# Designing a minibinder for an ArsR family regulator

The target is a transcriptional regulator of the ArsR family.

Target sequence: MTTALHATVEAQACCAPLVAAPISPPDAEALARTLKALADPTRLRLLSLVAAHEGGEACVCDLTDPVGLSQPTVSHHLKVLVDAGLLTRDKRGVWAYYALVPGALDSVAAVLATRLRG

Starting binder sequence: MASRAEIWRMLLQSLEDFLMADTDEERREAQEEAADILEENGLPELAAEVRELYERYGDDPEKYHEEFKRAAEERLRQ

Here is the predicted structure of the unmutated complex.
Amino acid sequence: MTTALHATVEAQACCAPLVAAPISPPDAEALARTLKALADPTRLRLLSLVAAHEGGEACVCDLTDPVGLSQPTVSHHLKVLVDAGLLTRDKRGVWAYYALVPGALDSVAAVLATRLRG
Amino acid sequence: MASRAEIWRMLLQSLEDFLMADTDEERREAQEEAADILEENGLPELAAEVRELYERYGDDPEKYHEEFKRAAEERLRQ
Repeated sequence: MTTALHATVEAQACCAPLVAAPISPPDAEALARTLKALADPTRLRLLSLVAAHEGGEACVCDLTDPVGLSQPTVSHHLKVLVDAGLLTRDKRGVWAYYALVPGALDSVAAVLATRLRG
Repeated sequence: MASRAEIWRMLLQSLEDFLMADTDEERREAQEEAADILEENGLPELAAEVRELYERYGDDPEKYHEEFKRAAEERLRQ
């Protein structure tokens, strides 16, 4: 009886079982927030500039000229990067220094390579 | 005694602190820091102006930044 129904296999493709755990909703939301923070050419340039500075850190004054934007615009982008966990902001006296969060970009790459690979 | 360029850079940092602030208390602290820098460096009239700008525009961070920067540039960049 069941054997005779195997001939309708074409419709059965829509019922394939999961073979791995899909990314969870909270993990998808966290990744999307990080990717949105990265999806801007100015923010990518800021990350690169911070990494390229001696000691791996930079003040806002060191970033505005190379980017060629106003300080409020640069500060807005830096806030997006800090809130996304991609930069740290460390105040020493009157000076605030931005540095890359160690391993943060590696973590994003790992999620993309493992959780979304299928 | 800080140079004019150093004072300018410290003021730009205080403005960045203001823009990065999440609470009204943090914004007030950033404004007070800027005023203190100016008083300590012989610019009490600009310090008073900064306090006045905060009272007028403290609820509008971008307007505060614009007016602060204009006043400071006038006195520090020649």

All structures and binding outcomes here are computational predictions, and none comes from an experiment.

## The binder's first two helices and the target's strands

Step 1. How does the p.Met10Ser variant compare with the running best, the starting design, in affinity for the target?

Prediction: It matches it closely, and the edit is not kept. Met10, in the binder's first helix, rests against the target's Val94 and Trp95, which serine only grazes. The binder's Glu16 also trades a salt bridge with target Arg89 for a hydrogen bond to target Ser75. A large side chain seems dispensable at position 10.

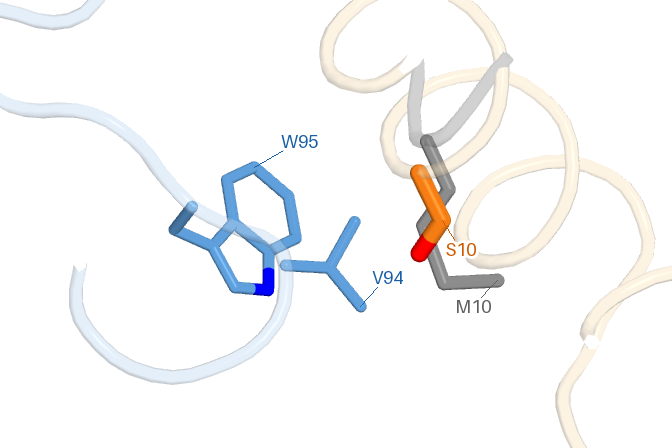
p.Met10Ser beside target Val94 and Trp95, with the old side chain gray, the new one orange and target residues blue. These views use one predicted model apiece and draw its polar contacts as dashes; some don't hold up in repeat predictions, and the text doesn't count them.

Step 2. Is it true that p.Glu33Phe would impair recognition of the target?

Prediction: True. Glu33, in the binder's second helix, forms a salt bridge with the target's Lys91. Phenylalanine has no charge to offer, and the variant has no reliable bound structure. The starting design stays.

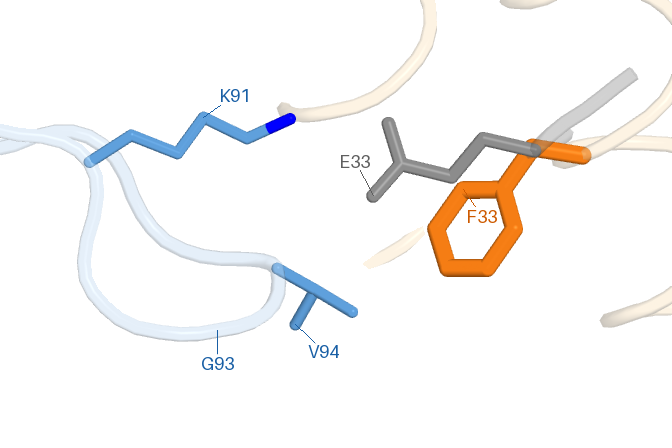
p.Glu33Phe with target Lys91, Gly93 and Val94.

Step 3. Do p.Met10Arg and p.Glu16Trp together improve binding?

Prediction: No, they are a regression, and both are dropped. The binder's Glu16 lies against target Val60 and Tyr98, hydrogen-bonds to Tyr98 and pairs with Arg89. Tryptophan replaces that acid with a bulky ring, while arginine puts a charge beside the target's nonpolar Val94 and Trp95. The variant cannot be placed with confidence, and either edit could be responsible.

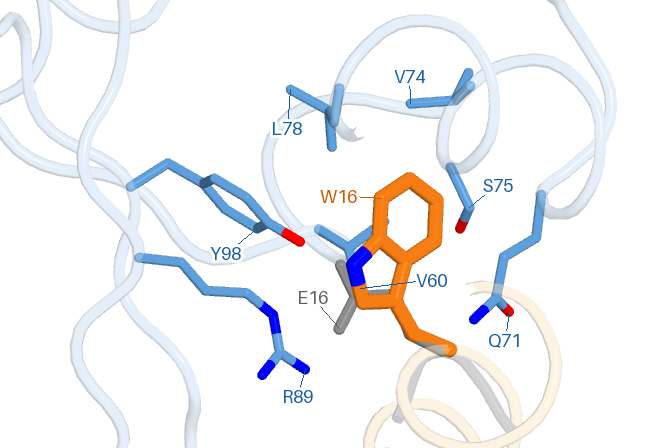
p.Glu16Trp, laid onto the earlier design's pose, with target Val60, Arg89, Tyr98 and neighbors.

Step 4. Is the p.Glu16Asp variant a weaker or stronger partner for the target?

Prediction: Stronger, it appears, and it becomes the running best. Aspartate keeps the contacts with target Val60, Tyr98 and Arg89 and adds a hydrogen bond to Ser75. The binder's Arg9 also gains a salt bridge with target Asp62. The shorter acid probably fits this polar site better, reaching Ser75 without giving up Arg89.

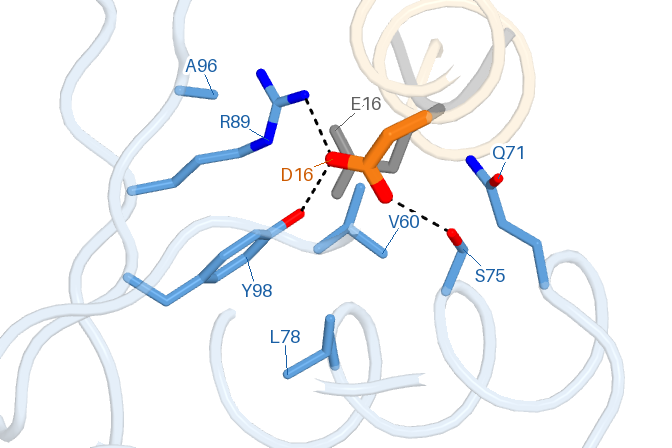
p.Glu16Asp with target Val60, Ser75, Arg89, Tyr98 and neighbors.

Step 5. After p.Glu33Ile, does binding to the target go down?

Prediction: Yes, it goes down, so Glu33 stays. In the running best, this glutamate both pairs with target Lys91 and touches target Val94. Isoleucine might seem a good match for valine, yet it makes no lasting contact, and the binder's Ile37 loses Val94 too.

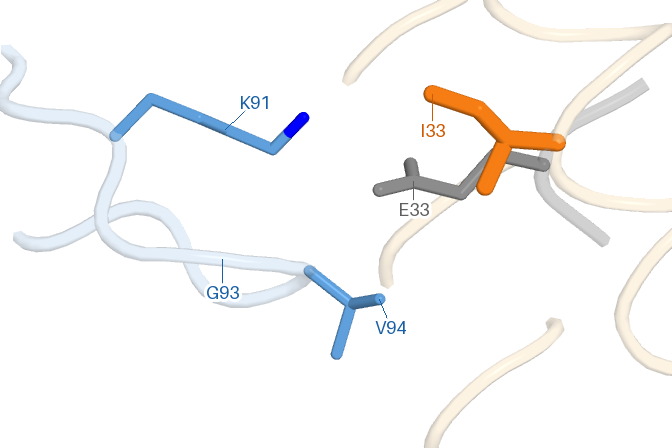
p.Glu33Ile with target Lys91, Gly93 and Val94.

Step 6. How does a variant with p.Arg9Met and p.Gln13Trp compare with the running best in affinity?

Prediction: It falls far short and is discarded. In the first helix, Arg9 lies against target Cys61 and Trp95 and pairs with Asp62, while Gln13 touches Trp95 and hydrogen-bonds to the backbone of target Ala96. No dependable complex emerges for the variant. Lost charge or added bulk could explain this, and the step cannot separate them.

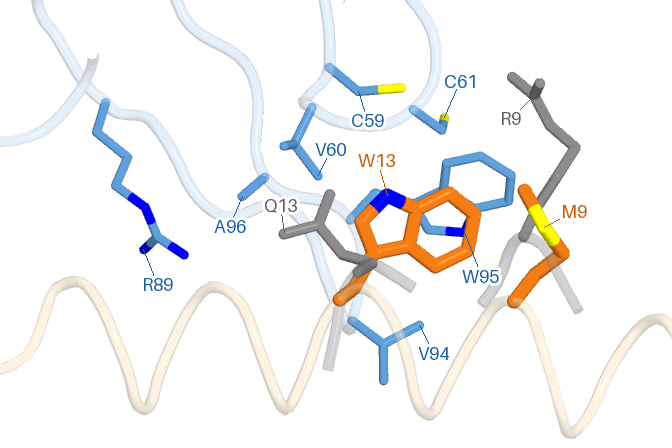
p.Arg9Met and p.Gln13Trp with target Cys61, Trp95, Ala96 and neighbors.

Step 7. Is it true that p.Glu33Tyr would impair recognition?

Prediction: True, and severely, so the edit is dropped. The variant has no trustworthy bound structure. Tyrosine can form hydrogen bonds, but its neutral hydroxyl and large ring apparently cannot replace a carboxylate facing target Lys91.

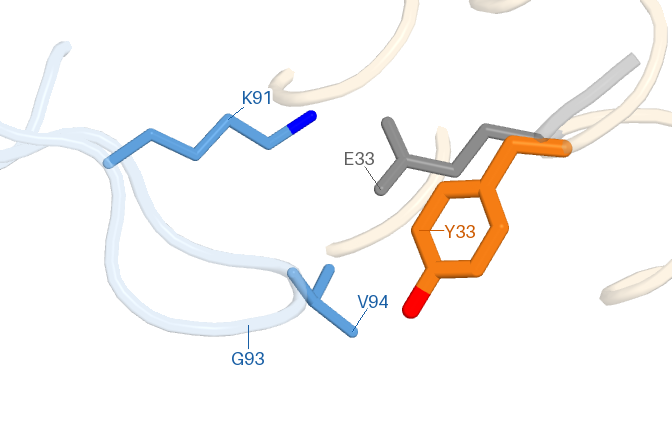
p.Glu33Tyr with target Lys91, Gly93 and Val94.

## Around the target's Gln71, Lys79 and Lys91

Step 8. Does p.His65Leu represent an improvement in binding?

Prediction: No, a regression, and it is not kept. His65, in the binder's fourth helix, sits against Gln71 and Pro72 in a target helix. Leucine holds on to neither, which suggests that nonpolar bulk alone does not suit this spot.

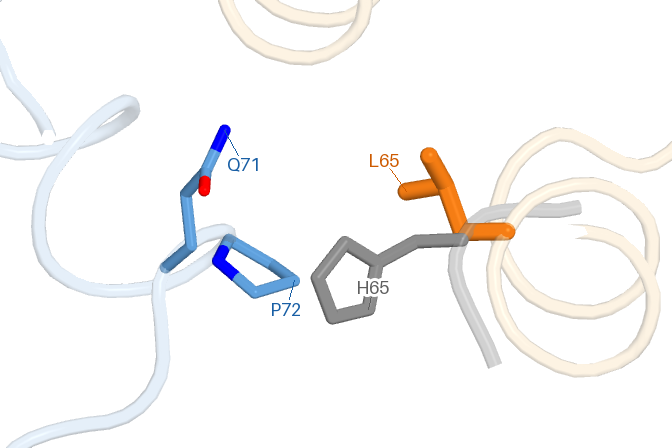
p.His65Leu with target Gln71 and Pro72.

Step 9. Is a variant with p.Leu15Val and p.Glu33Lys a weaker or stronger partner?

Prediction: Weaker, it appears, and neither edit is kept. In the first helix, Val15 settles against target Gln71, which Leu15 only brushed. Lys33, however, puts a positive charge near target Lys91, and the binder's Asp16 no longer rests against target Tyr98. Repulsion is a plausible cause, given the other results at position 33, though it is not isolated here.

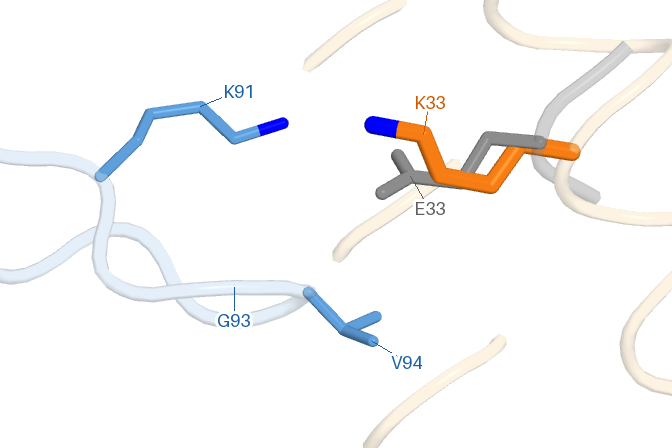
p.Glu33Lys with target Lys91, Gly93 and Val94.

Step 10. After p.Met20Ile, does binding go down?

Prediction: No, it goes up instead, giving a new running best. At the end of the first helix, Met20 lies against target Lys79, Arg89 and Tyr98. Isoleucine exchanges Tyr98 for Ser75 and retains the backbone hydrogen bond to Lys79. Its compact, less flexible side chain may sit better against the carbon stems of the two basic residues.

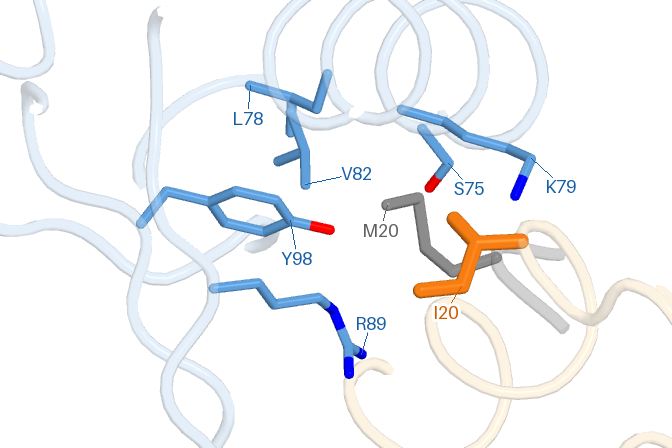
p.Met20Ile with target Ser75, Lys79, Arg89, Tyr98 and neighbors.

Step 11. How does a variant with p.Met10Leu and p.Asp17Gln compare with the running best in affinity?

Prediction: It falls short and is set aside. Leu10 touches target Val94 and Trp95 as methionine did. Asp17, in the first helix, forms salt bridges with target Arg89 and Lys91, which neutral glutamine scarcely contacts. The lost charge is the likelier cause, although the edits come together.

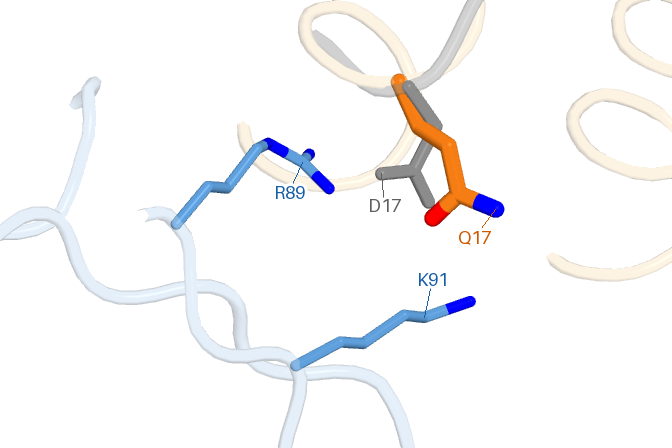
p.Asp17Gln with target Arg89 and Lys91.

Step 12. Is it true that p.Glu6Asp with p.Asp17Asn would impair recognition?

Prediction: True, and both are dropped. Neither acid at binder position 6 has a stable target contact. Asn17 touches target Lys91 and hydrogen-bonds to Arg89 and the Val94 backbone, while the binder's Gln13 gains a hydrogen bond to the backbone of target Val60. These neutral bonds seem not to repay the lost salt bridges, though Asp6 may contribute.

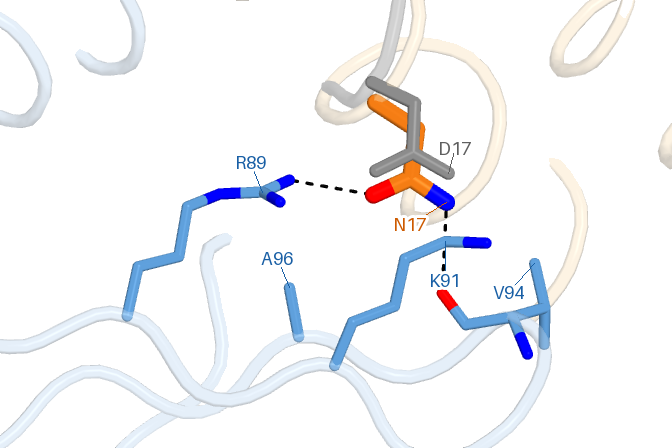
p.Asp17Asn with target Arg89, Lys91, Val94 and Ala96.

## Along the binder's first and fourth helices

Step 13. Do p.Gln13Asn and p.His65Ser together improve binding?

Prediction: Yes, an improvement, and both join the running best. Asn13 keeps target Trp95 and the hydrogen bond to the Ala96 backbone, and touches Val60 in place of Cys59. Ser65 retains target Pro72 but releases Gln71, which the binder's Leu15 now lies against. Smaller side chains may let the surfaces settle together, but neither edit can take the credit alone.

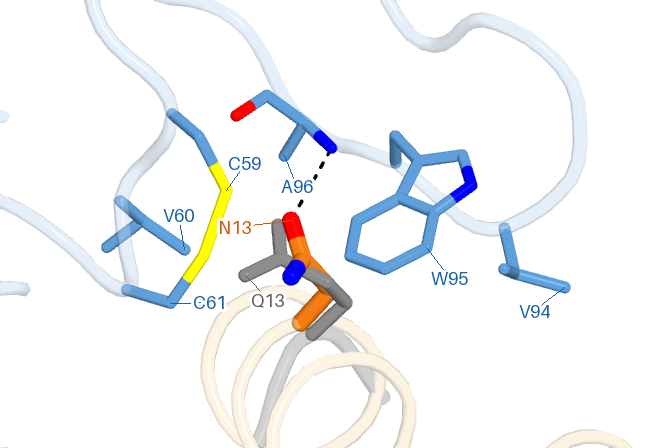
p.Gln13Asn with target Cys59, Val60, Trp95, Ala96 and neighbors.

Step 14. Is a variant with p.Asn13Gln and p.Ile20Met a weaker or stronger partner?

Prediction: Much weaker, it appears, so Asn13 and Ile20 stay. Gln13 still bonds to the target's Ala96 backbone but loses Val60. Met20 leaves target Ser75 for Leu78 and Tyr98, and the binder's Glu33 slips off target Val94. The result agrees with step 10 and suggests that the shorter pair fits better, without showing each one's share.

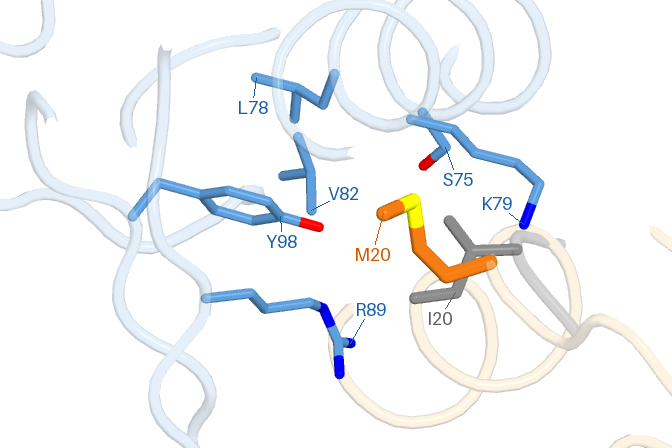
p.Ile20Met with target Ser75, Leu78, Lys79, Tyr98 and neighbors.

Step 15. After p.Leu12Phe, does binding go down?

Prediction: Yes, it goes down, and Leu12 stays. Both side chains rest against target Cys61 and Gln71, and the backbone hydrogen bond to Gln71 persists. The contacts do not explain the loss.

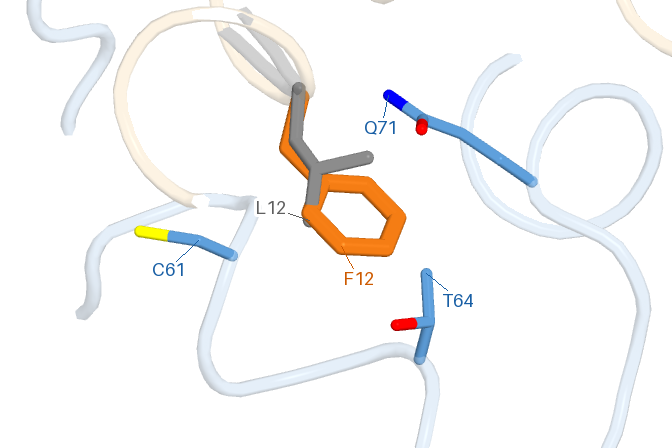
p.Leu12Phe with target Cys61, Thr64 and Gln71.

Step 16. How does the p.Ile20Ser variant compare with the running best in affinity?

Prediction: It falls far short and is discarded. Serine only skims target Lys79, Arg89 and Tyr98, and the backbone hydrogen bond to Lys79 disappears. Farther away, the binder's Leu12 loses target Cys61 and its Ile37 loses target Val94. Position 20 seems to need enough nonpolar volume to anchor the helix.

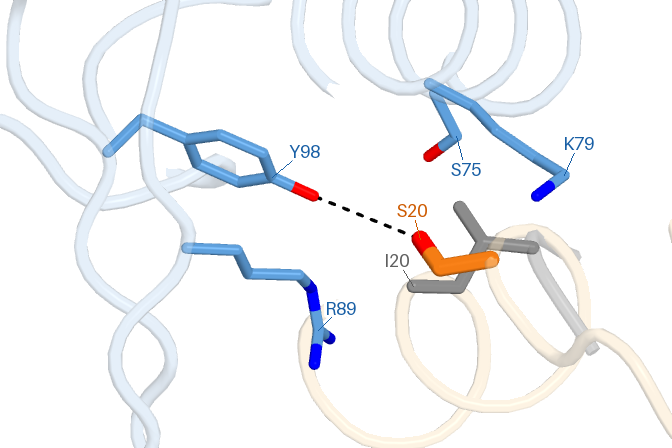
p.Ile20Ser with target Ser75, Lys79, Arg89 and Tyr98.

Step 17. Is it true that p.Glu6Thr with p.Pro61Ala would impair recognition?

Prediction: Not true; recognition would improve, and both edits enter the running best. Thr6 touches target Trp95, as Glu6 does by this stage. Binder position 61, in the fourth helix, has no persistent target contact before or after. The contacts leave the gain unexplained. Alanine may steady that helix, but neither edit is tested alone.

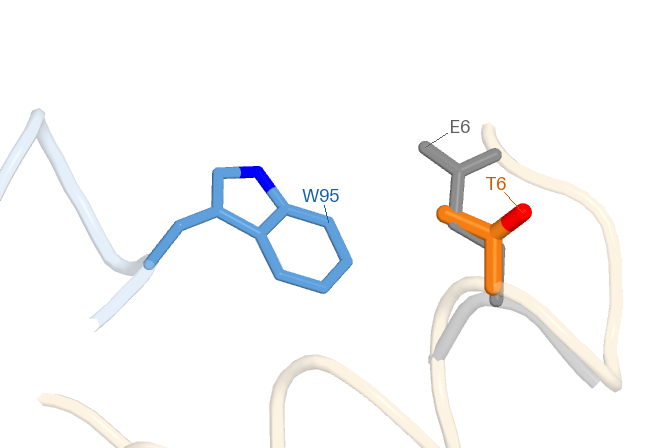
p.Glu6Thr with target Trp95.

Step 18. Does p.Asp17Leu represent an improvement in binding?

Prediction: No, a regression, so Asp17 stays. Leucine touches target Lys91 but cannot form the salt bridges with it and Arg89. The binder's Asp16 also loses its bridge to Arg89, and its Thr6 leaves target Trp95. This single edit supports the inference from steps 11 and 12 that position 17 needs its negative charge.

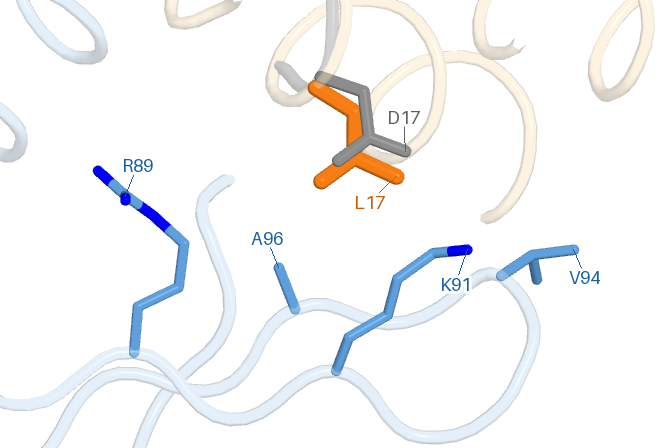
p.Asp17Leu with target Arg89, Lys91, Val94 and Ala96.

## What the target wants from a binder

The best design comes from step 17 and carries p.Glu6Thr, p.Gln13Asn, p.Glu16Asp, p.Met20Ile, p.Pro61Ala and p.His65Ser. It is predicted to bind far better than the starting design, with a confidently modelled interface.

Final binder sequence: MASRATIWRMLLNSLDDFLIADTDEERREAQEEAADILEENGLPELAAEVRELYERYGDDAEKYSEEFKRAAEERLRQ

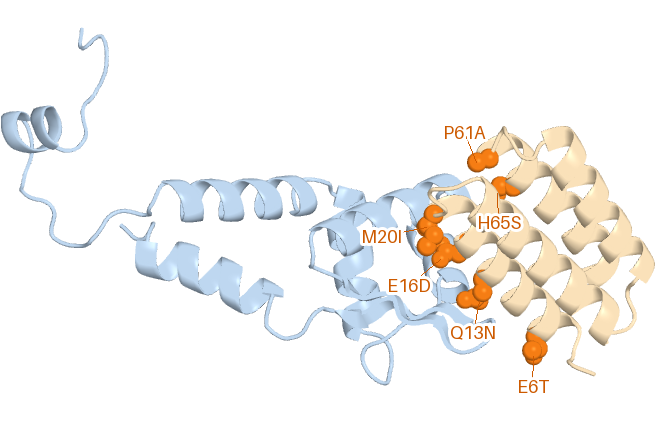
The whole final complex, with the target pale blue, the binder pale orange and side chains that differ from the start as orange spheres.

The predictions favor acids facing the basic residues of the target's strands: binder Asp16 at Arg89, Asp17 at Arg89 and Lys91, and Glu33 at Lys91. At position 16 they prefer the shorter acid, which also hydrogen-bonds to target Ser75 and Tyr98. The binder's Asp22 and Arg9 add salt bridges to target Lys79 and Asp62, though neither is tested alone.

They also favor moderately sized nonpolar side chains along the first helix, with isoleucine at position 20 against target Ser75, Lys79 and Arg89, and leucine at 12 against target Cys61. Small polar residues do well as a pair, with binder Asn13 at the target's Ala96 backbone and Ser65 at its Pro72. Position 10 tolerates serine.

The predictions disfavor removing or reversing the negative charges at binder positions 17 and 33, shrinking position 20 to serine, and placing leucine at 65. Every variant that introduces an aromatic ring, at binder position 12, 13, 16 or 33, is also predicted to bind less well.